# A minibinder against a Bacillaceae RNA 2',3'-cyclic phosphodiesterase

The target is an RNA 2',3'-cyclic phosphodiesterase from Bacillaceae, an enzyme that opens cyclic phosphates at RNA ends. The site is formed by β-strands and their surrounding loops, where aromatic side chains, histidines and threonines lie among arginines and lysines.

Target sequence: MIKTHYFIAVTLEEKIKEQLAKWSESVKSHFPFRTWVHQQDYHITLAFLGETPTEKGEAVCEKLHEIGQQHERFSLTLAEIGIFGQPRAPRILWQTVEQEQALIALRNDVYGACEHIGFTLDARPFAPHITIARKWQGEEEFSLEKLKSFERVQGCFTVKEVILYRTHLDRVPKYEAIALFPLSH

The binder is a helical miniprotein of 71 residues.

Starting sequence: MEDYEVLDLMYEELAKKMPSVAEYNKDLFEDAKKGGEKNFDKFLEENFPDPFAEFFDDIFLKYGLFDFFEQ

Co-folded model of the target and the binder:
């Protein structure tokens, strides 16, 4: 049985998504991960909600609309590439962004609004990242230093909206943007 | 550790950190136990969005459960 989940995120500009997808294709044969994220699914999660009954979903949308009016657009710059999991057999390959106070402030407001609505959210510190691939399957040990020797995507993009996503785990791409909440200019 | 014990630990950690998400997915964990699920990477990938699956990856690393990643 496939469950539908909801999460709140910011997305990347299409140019950056295309560049990350192209980079992924260029390294894929040298770094065999089981699953590579579809370019339309790249995102930075702000809050994972899980089950979202209609009334809570409406409250989320109302709060995200208000939050969008109170936060200006800002730029994020691609920073490091890294992993989660065992260094020689990672479970997640990710791209992060340089620290940006506007993103932290936005996430804090989104997180607090969702808690006020009644969600119990993940209490771990905010660690903004873009998941690129999952589950190392190479016969040889993974080497981050070898991966970093490949030319990486560099650049920045503007965050223009907060997005409420719904999941469709039986298809690719998996995430449907069911509502967009523009940030102010 | 037995396979069903890994699933129980996963559920217990989820219930501690995100109780409403745990309750929403309780039947999924019970079905996996009844079915004798042994491939936890595939279980996570097929049933959870990336942010949710990343929660379990972090938990497995923190508690030294990585031996189950290699099976």
């Amino acid at each position: 049985m496939i469950k539908t989940h909801y999460f709140i995120a910011v997305t990347l500009e299409e140019k950056i998504k295309e560049q990350l997808a192209k980079w992924s294709e260029s390294v894929k044969s040298h770094f065999p991960f089981r699953t590579w994220v579809h370019q339309q699914d790249y995102h930075i999660t702000l809050a994972f909600l899980g089950e979202t009954p209609t009334e809570k979903g409406e409250a989320v949308c109302e709060k995200l609309h208000e939050i969008g009016q109170q936060h200006e657009r800002f730029s994020l710059t691609l920073a490091e590439i890294g992993i989660f999991g065992q260094p020689r057999a990672p479970r997640i390959l990710w791209q992060t962004v340089e620290q940006e106070q506007a993103l932290i402030a936005l996430r804090n407001d989104v997180y607090g609004a969702c808690e006020h609505i009644g969600f119990t959210l993940d209490a771990r510190p905010f660690a903004p990242h873009i998941t690129i691939a999952r589950k190392w399957q190479g016969e040889e040990e993974f080497s981050l230093e070898k991966l970093k020797s490949f030319e990486r995507v560099q650049g920045c993009f503007t965050v223009k909206e907060v997005i409420l996503y719904r999941t469709h785990l039986d298809r690719v791409p998996k995430y449907e943007a069911i509502a967009l909440f523009p940030l102010s200019h | 550790m037995e396979d069903y014990e890994v699933l129980d630990l996963m559920y217990e950690e989820l219930a501690k950190k995100m109780p409403s998400v745990a309750e929403y997915n309780k039947d999924l964990f019970e079905d996996a136990k009844k079915g004798g699920e042994k491939n936890f990477d595939k279980f996570l990938e097929e049933n959870f969005p990336d942010p949710f699956a990343e929660f379990f990856d972090d938990i497995f690393l923190k508690y030294g459960l990585f031996d189950f990643f290699e099976q």

Each candidate makes one substitution in the working design, meaning the best design so far, and is compared with it. All structures and effects on binding are computed, not measured, and may be mistaken.

## Helices 3 and 4 at the basic patch

The first candidate carries D41E in binder helix 3. The aspartate forms salt bridges with target R91 and K135, rests against K135 and has a backbone hydrogen bond with R34. Predicted affinity is essentially unchanged, so D41 stays. The glutamate pairs with R91 and R134 and still leans on K135, which suggests that this basic patch accepts an acid of either length.

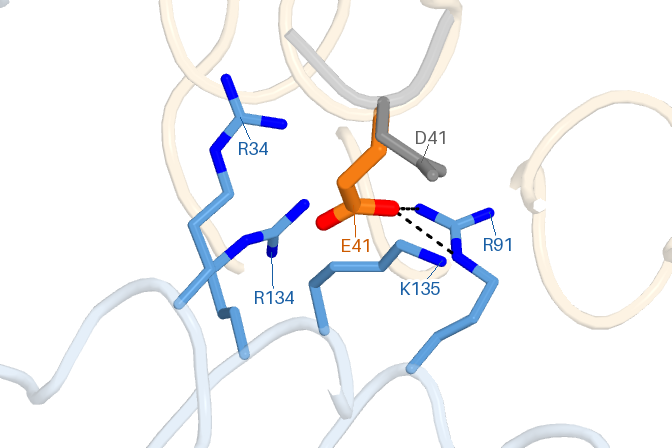
D41E near target R34, R91, R134 and K135, with the old side chain gray, the new one orange and target residues blue. Only one of the repeated predictions is pictured each time, with dashes for its possible hydrogen bonds; a bond that most other predictions lack is treated as absent in the text.

In helix 4, A53I replaces an alanine that only grazes target R134. The candidate is a far better predicted binder and becomes the working design. The isoleucine lies against R134, probably covering the hydrocarbon part of the arginine that a methyl group hardly reaches. Other contacts shift too: binder S20 gains a hydrogen bond to target T120, and binder P51 meets target F7.

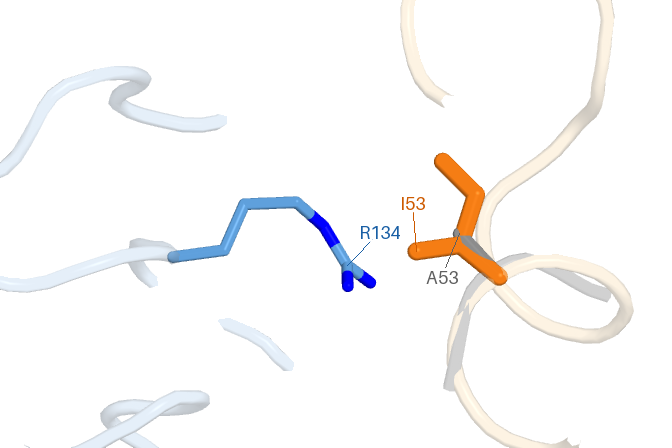
A53I beside target R134.

## In and around helices 2 and 3

M18F changes a binder loop residue just before helix 2, where methionine sits against target L121 and D122. The predicted effect is strongly negative, and M18 is retained. The candidate cannot be placed reliably on the target, so its contacts are unknown. A rigid ring may not fit where a flexible chain does.

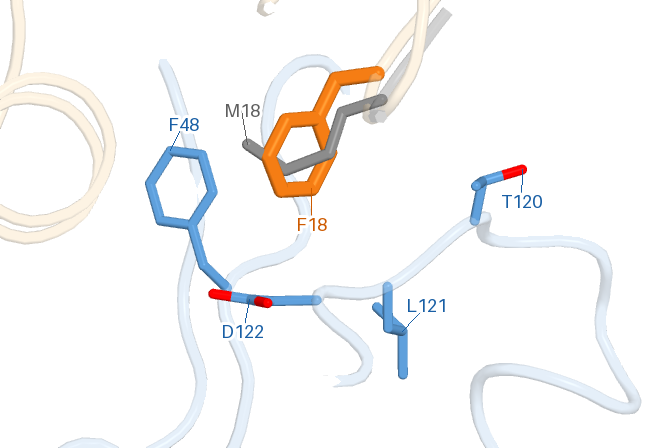
M18F with target F48, T120, L121 and D122.

N47Y puts tyrosine in helix 3, in place of an asparagine that makes glancing contact with target H5 and L169. This candidate is predicted to bind much more weakly and is set aside. No dependable model of the complex emerges. Crowding is one possible cause, since a light contact need not mean spare room.

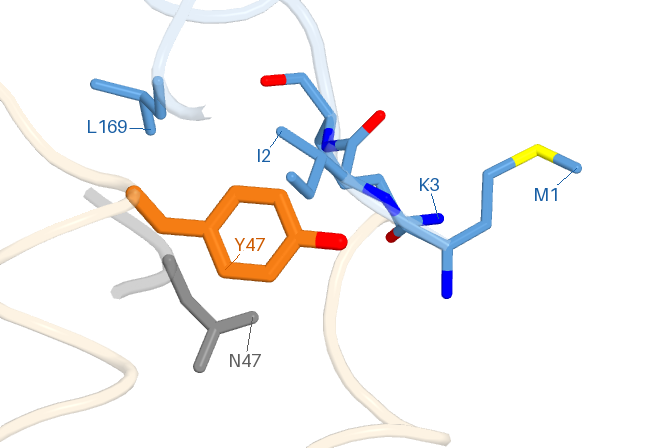
N47Y laid onto the working design's pose, near target M1, I2, K3 and L169.

Binder V21, in helix 2, rests on target F48, and V21I enlarges it by one carbon. Predicted affinity is lower, so valine stays. The isoleucine touches target G50 as well as F48, but the hydrogen bond from binder S20 to target T120 disappears. The added bulk may nudge this end of the helix out of position.

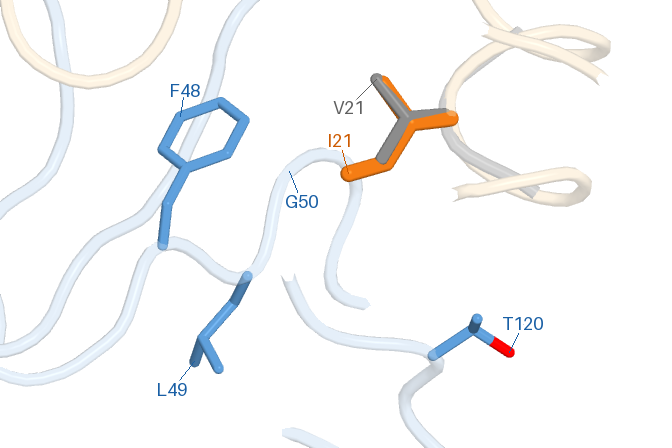
V21I with target F48, L49, G50 and T120.

## Facing target R91 and R134

D41K reverses the charge of the binder aspartate, which at this stage pairs with target R91 and contacts K135. The substitution is predicted to be very harmful and is dropped. The binding geometry is left uncertain, but repulsion between the lysine and these basic neighbors is a likely explanation.

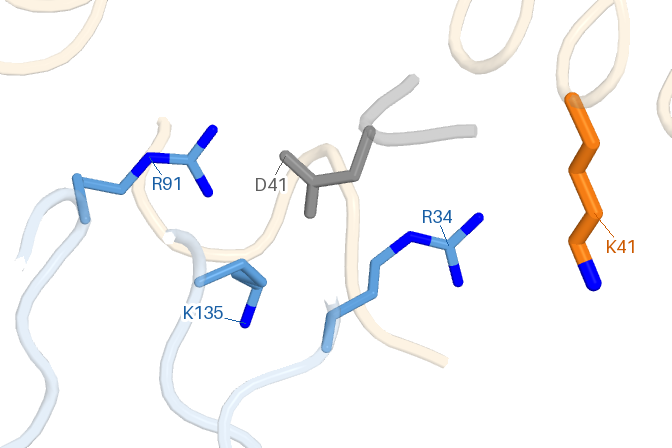
D41K laid onto the working design's pose, with target R34, R91 and K135.

On helix 4, D57Y replaces an aspartate that touches target F84 and R91 and forms salt bridges with R91 and R134. The candidate is predicted to bind more tightly, and Y57 joins I53 in the working design. The tyrosine gives up the salt bridges and settles against F84, R91 and I92. Its broad ring probably suits this partly nonpolar surface better than a small carboxylate does.

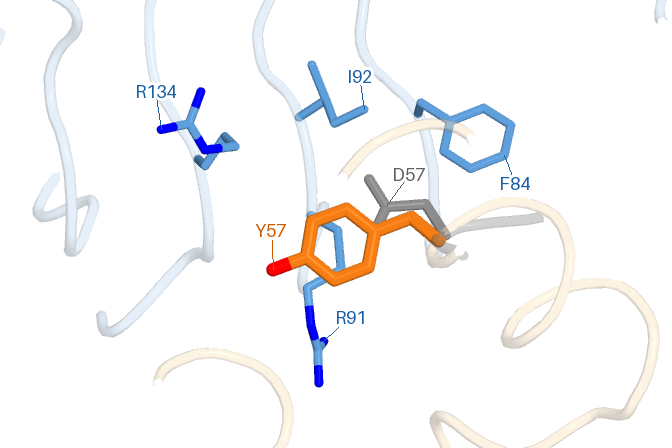
D57Y among target F84, R91, I92 and R134.

E45G removes a helix 3 side chain that lies along target T35 and pairs with R134. The result is a much poorer predicted binder, and E45 is kept. Glycine retains only a faint contact with R134. The lost packing and charge pairing probably both matter, and glycine may also loosen the helix.

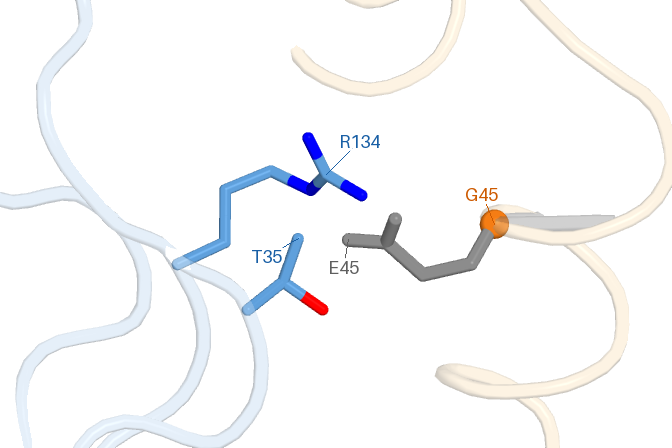
E45G with target T35 and R134.

D41R places arginine at the binder position where aspartate now nestles against target R91 and K135, with a salt bridge to R91. Predicted affinity is far lower, and the working design stands. The candidate has no well-defined placement. With glutamate tolerated and both bases disfavored, negative charge appears to matter more here than exact length.

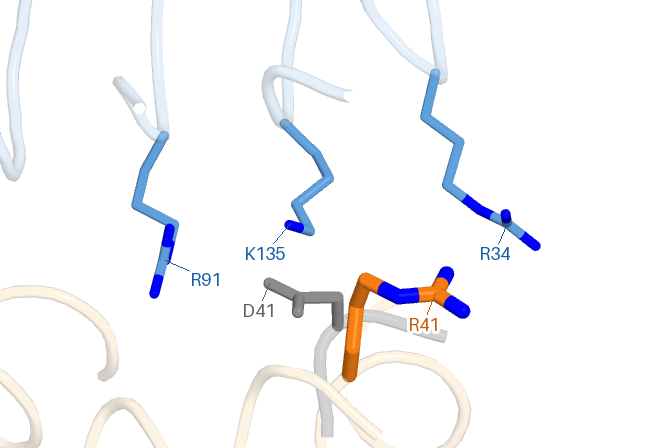
D41R near target R34, R91 and K135.

## The target's N-terminal segment and T35

Y24K alters helix 2, where the tyrosine lies across target K3, H5 and E51. It also hydrogen-bonds to the backbone of target T4 and has a backbone hydrogen bond with K3. The predicted effect is large and negative, so Y24 remains. Lysine preserves only the backbone bond, and binder D27 loses its salt bridge to K3. A slender cation apparently cannot replace the ring and hydroxyl, especially beside a target lysine.

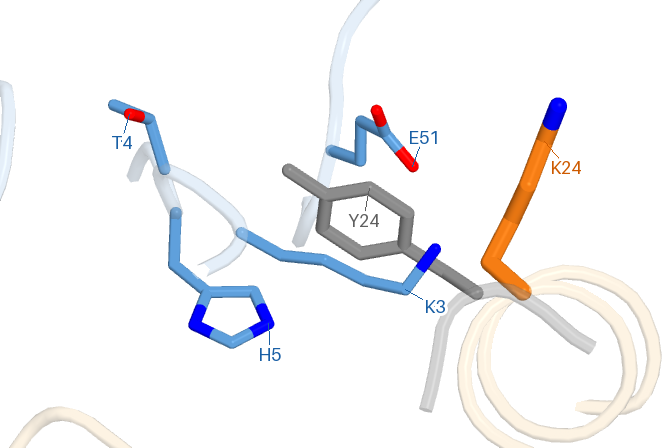
Y24K with target K3, T4, H5 and E51.

E45Q swaps the binder glutamate that contacts target T35 and pairs with R134 for an amide of similar shape. This is a poorer predicted binder and is not carried forward. Glutamine hydrogen-bonds to T35 but forms no salt bridge. The penalty is smaller than with glycine, suggesting that both the side chain's body and its charge contribute.

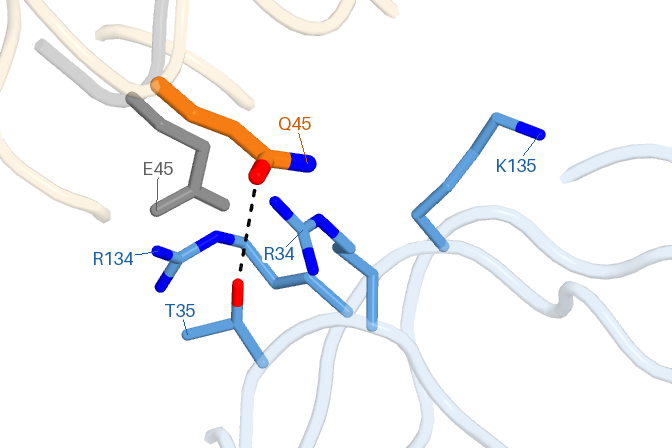
E45Q with target R34, T35, R134 and K135.

In helix 2, N25F introduces phenylalanine where asparagine just brushes target K3 and H5. Binding is predicted to be much weaker, and the asparagine stays. The modelled complex is too uncertain to show why, though the ring may be too large for this polar spot beside binder Y24.

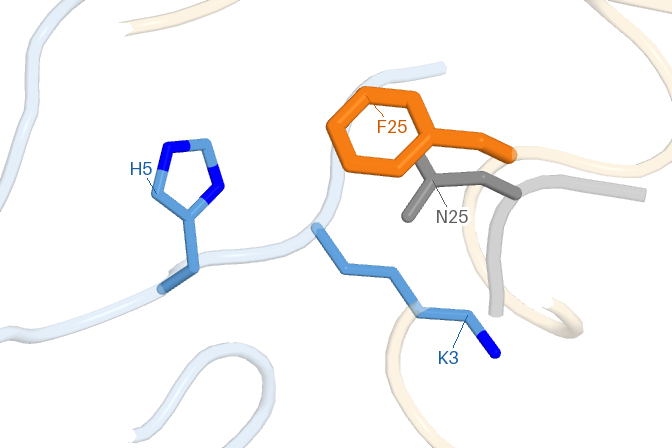
N25F beside target K3 and H5.

## Helices 4 and 5 across the strands and the Q86 loop

F66Y adds a hydroxyl to a helix 5 ring that sits against target Q86 and R91. The substitution is predicted to be harmful, and F66 is retained. Tyrosine contacts Q86 and hydrogen-bonds to it, but leaves R91. Binder D67 loses its own hydrogen bond to Q86, and binder E70 its salt bridge to R91, so the new bond seems to cost more than it supplies.

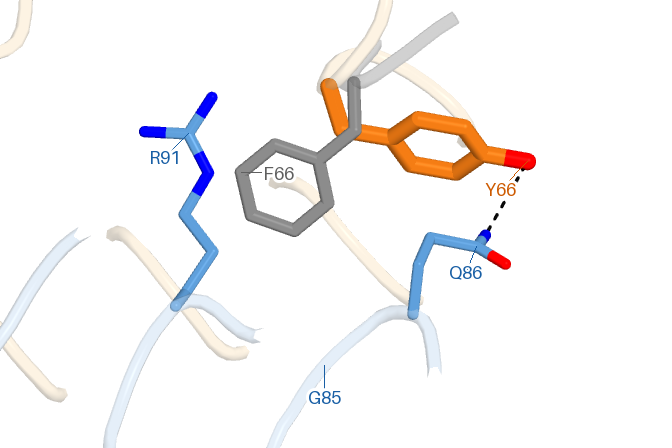
F66Y with target G85, Q86 and R91.

Binder F52, in helix 4, leans on target F48, and F52L exchanges its ring for a smaller, branched side chain. Predicted affinity is much higher, and L52 enters the working design. Leucine keeps the contact with target F48 and also reaches H5, while binder L28 comes to rest on target K3. Its shape probably fits this space more closely than a flat ring does.

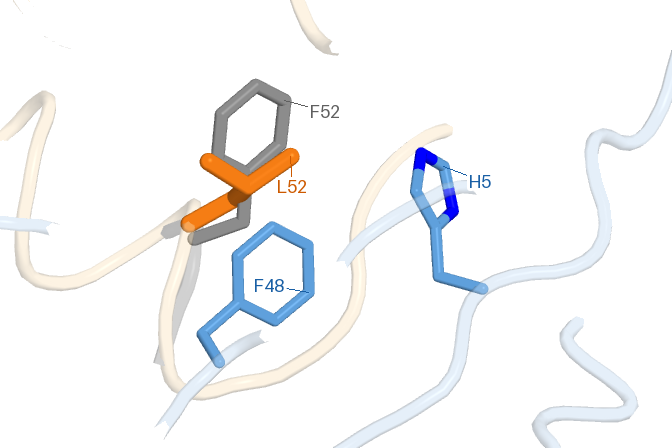
F52L beside target H5 and F48.

I53D puts an acid in place of the binder isoleucine that covers target R134. The candidate is a far poorer predicted binder, so I53 stays. The aspartate still touches R134 and forms salt bridges with both it and R91, yet binder Y57 loses contact with target I92, binder E45 with target T35, and binder D50 with target H43. The ion pairs may not repay the disturbed packing and the cost of stripping water from a carboxylate.

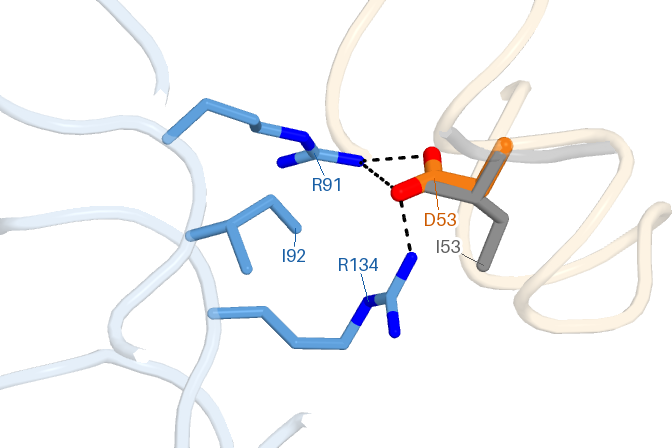
I53D with target R91, I92 and R134.

D67E lengthens a helix 5 acid that hydrogen-bonds to target Q86. The substitution is predicted to be harmless but brings no gain, and D67 is kept. Glutamate only skims Q86, which suggests that this hydrogen bond contributes little on its own.

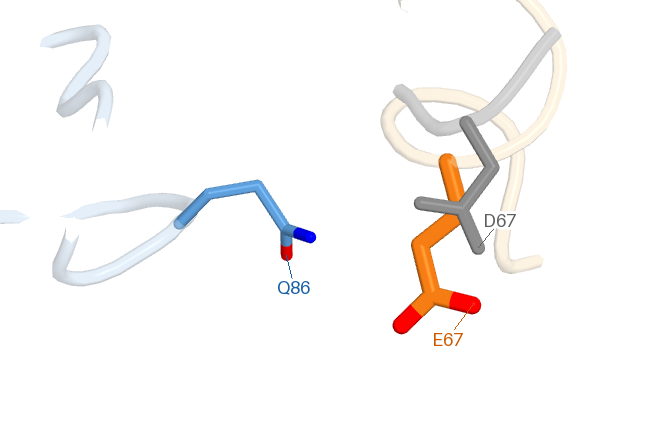
D67E beside target Q86.

## The interface as a whole

The best design of the series combines A53I, D57Y and F52L. It is a far better predicted binder than the starting design, and its interface is modelled with confidence.

Final sequence: MEDYEVLDLMYEELAKKMPSVAEYNKDLFEDAKKGGEKNFDKFLEENFPDPLIEFFYDIFLKYGLFDFFEQ

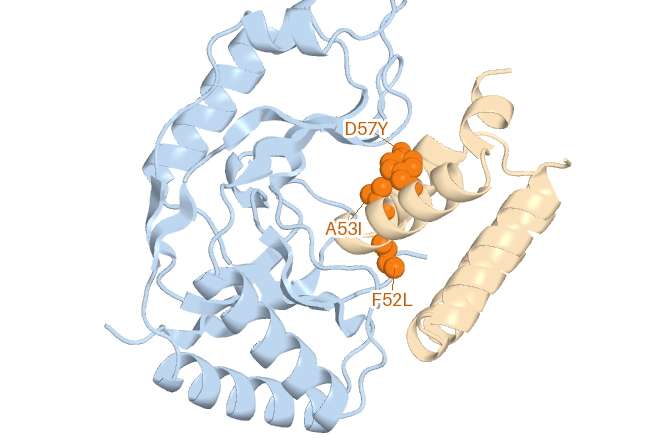
The final complex, with the target pale blue, the binder pale orange and the substituted side chains L52, I53 and Y57 as orange spheres.

The predictions favor well-fitted, uncharged side chains at three positions on binder helix 4: leucine at 52 against target H5 and F48, isoleucine at 53 along R134, and tyrosine at 57 against F84, R91 and I92. Nearby, binder P49 and P51 rest on the target's strands, binder D50 pairs with target R134 and K174, and binder E54 hydrogen-bonds to target H129 and T131, although no candidate tests these residues.

On helix 3, the predictions favor acids: aspartate or glutamate at 41, facing target R91 and K135, and glutamate at 45, facing T35 and R134. Elsewhere on the binder they prefer tyrosine at 24 against the target's N-terminal segment and phenylalanine at 66 against Q86 and R91, while position 67 takes either acid.

The changes they disfavor are a positive charge at binder position 24 or 41, loss of the acid at 45, an acid at 53, a hydroxyl on the ring at 66, a bulkier residue at 21, and aromatic rings at 18, 25 or 47. Although the site is rich in basic residues, a salt bridge is not always the best way to meet them: the same target arginines are predicted to prefer acids from helix 3 and uncharged packing from positions 53 and 57.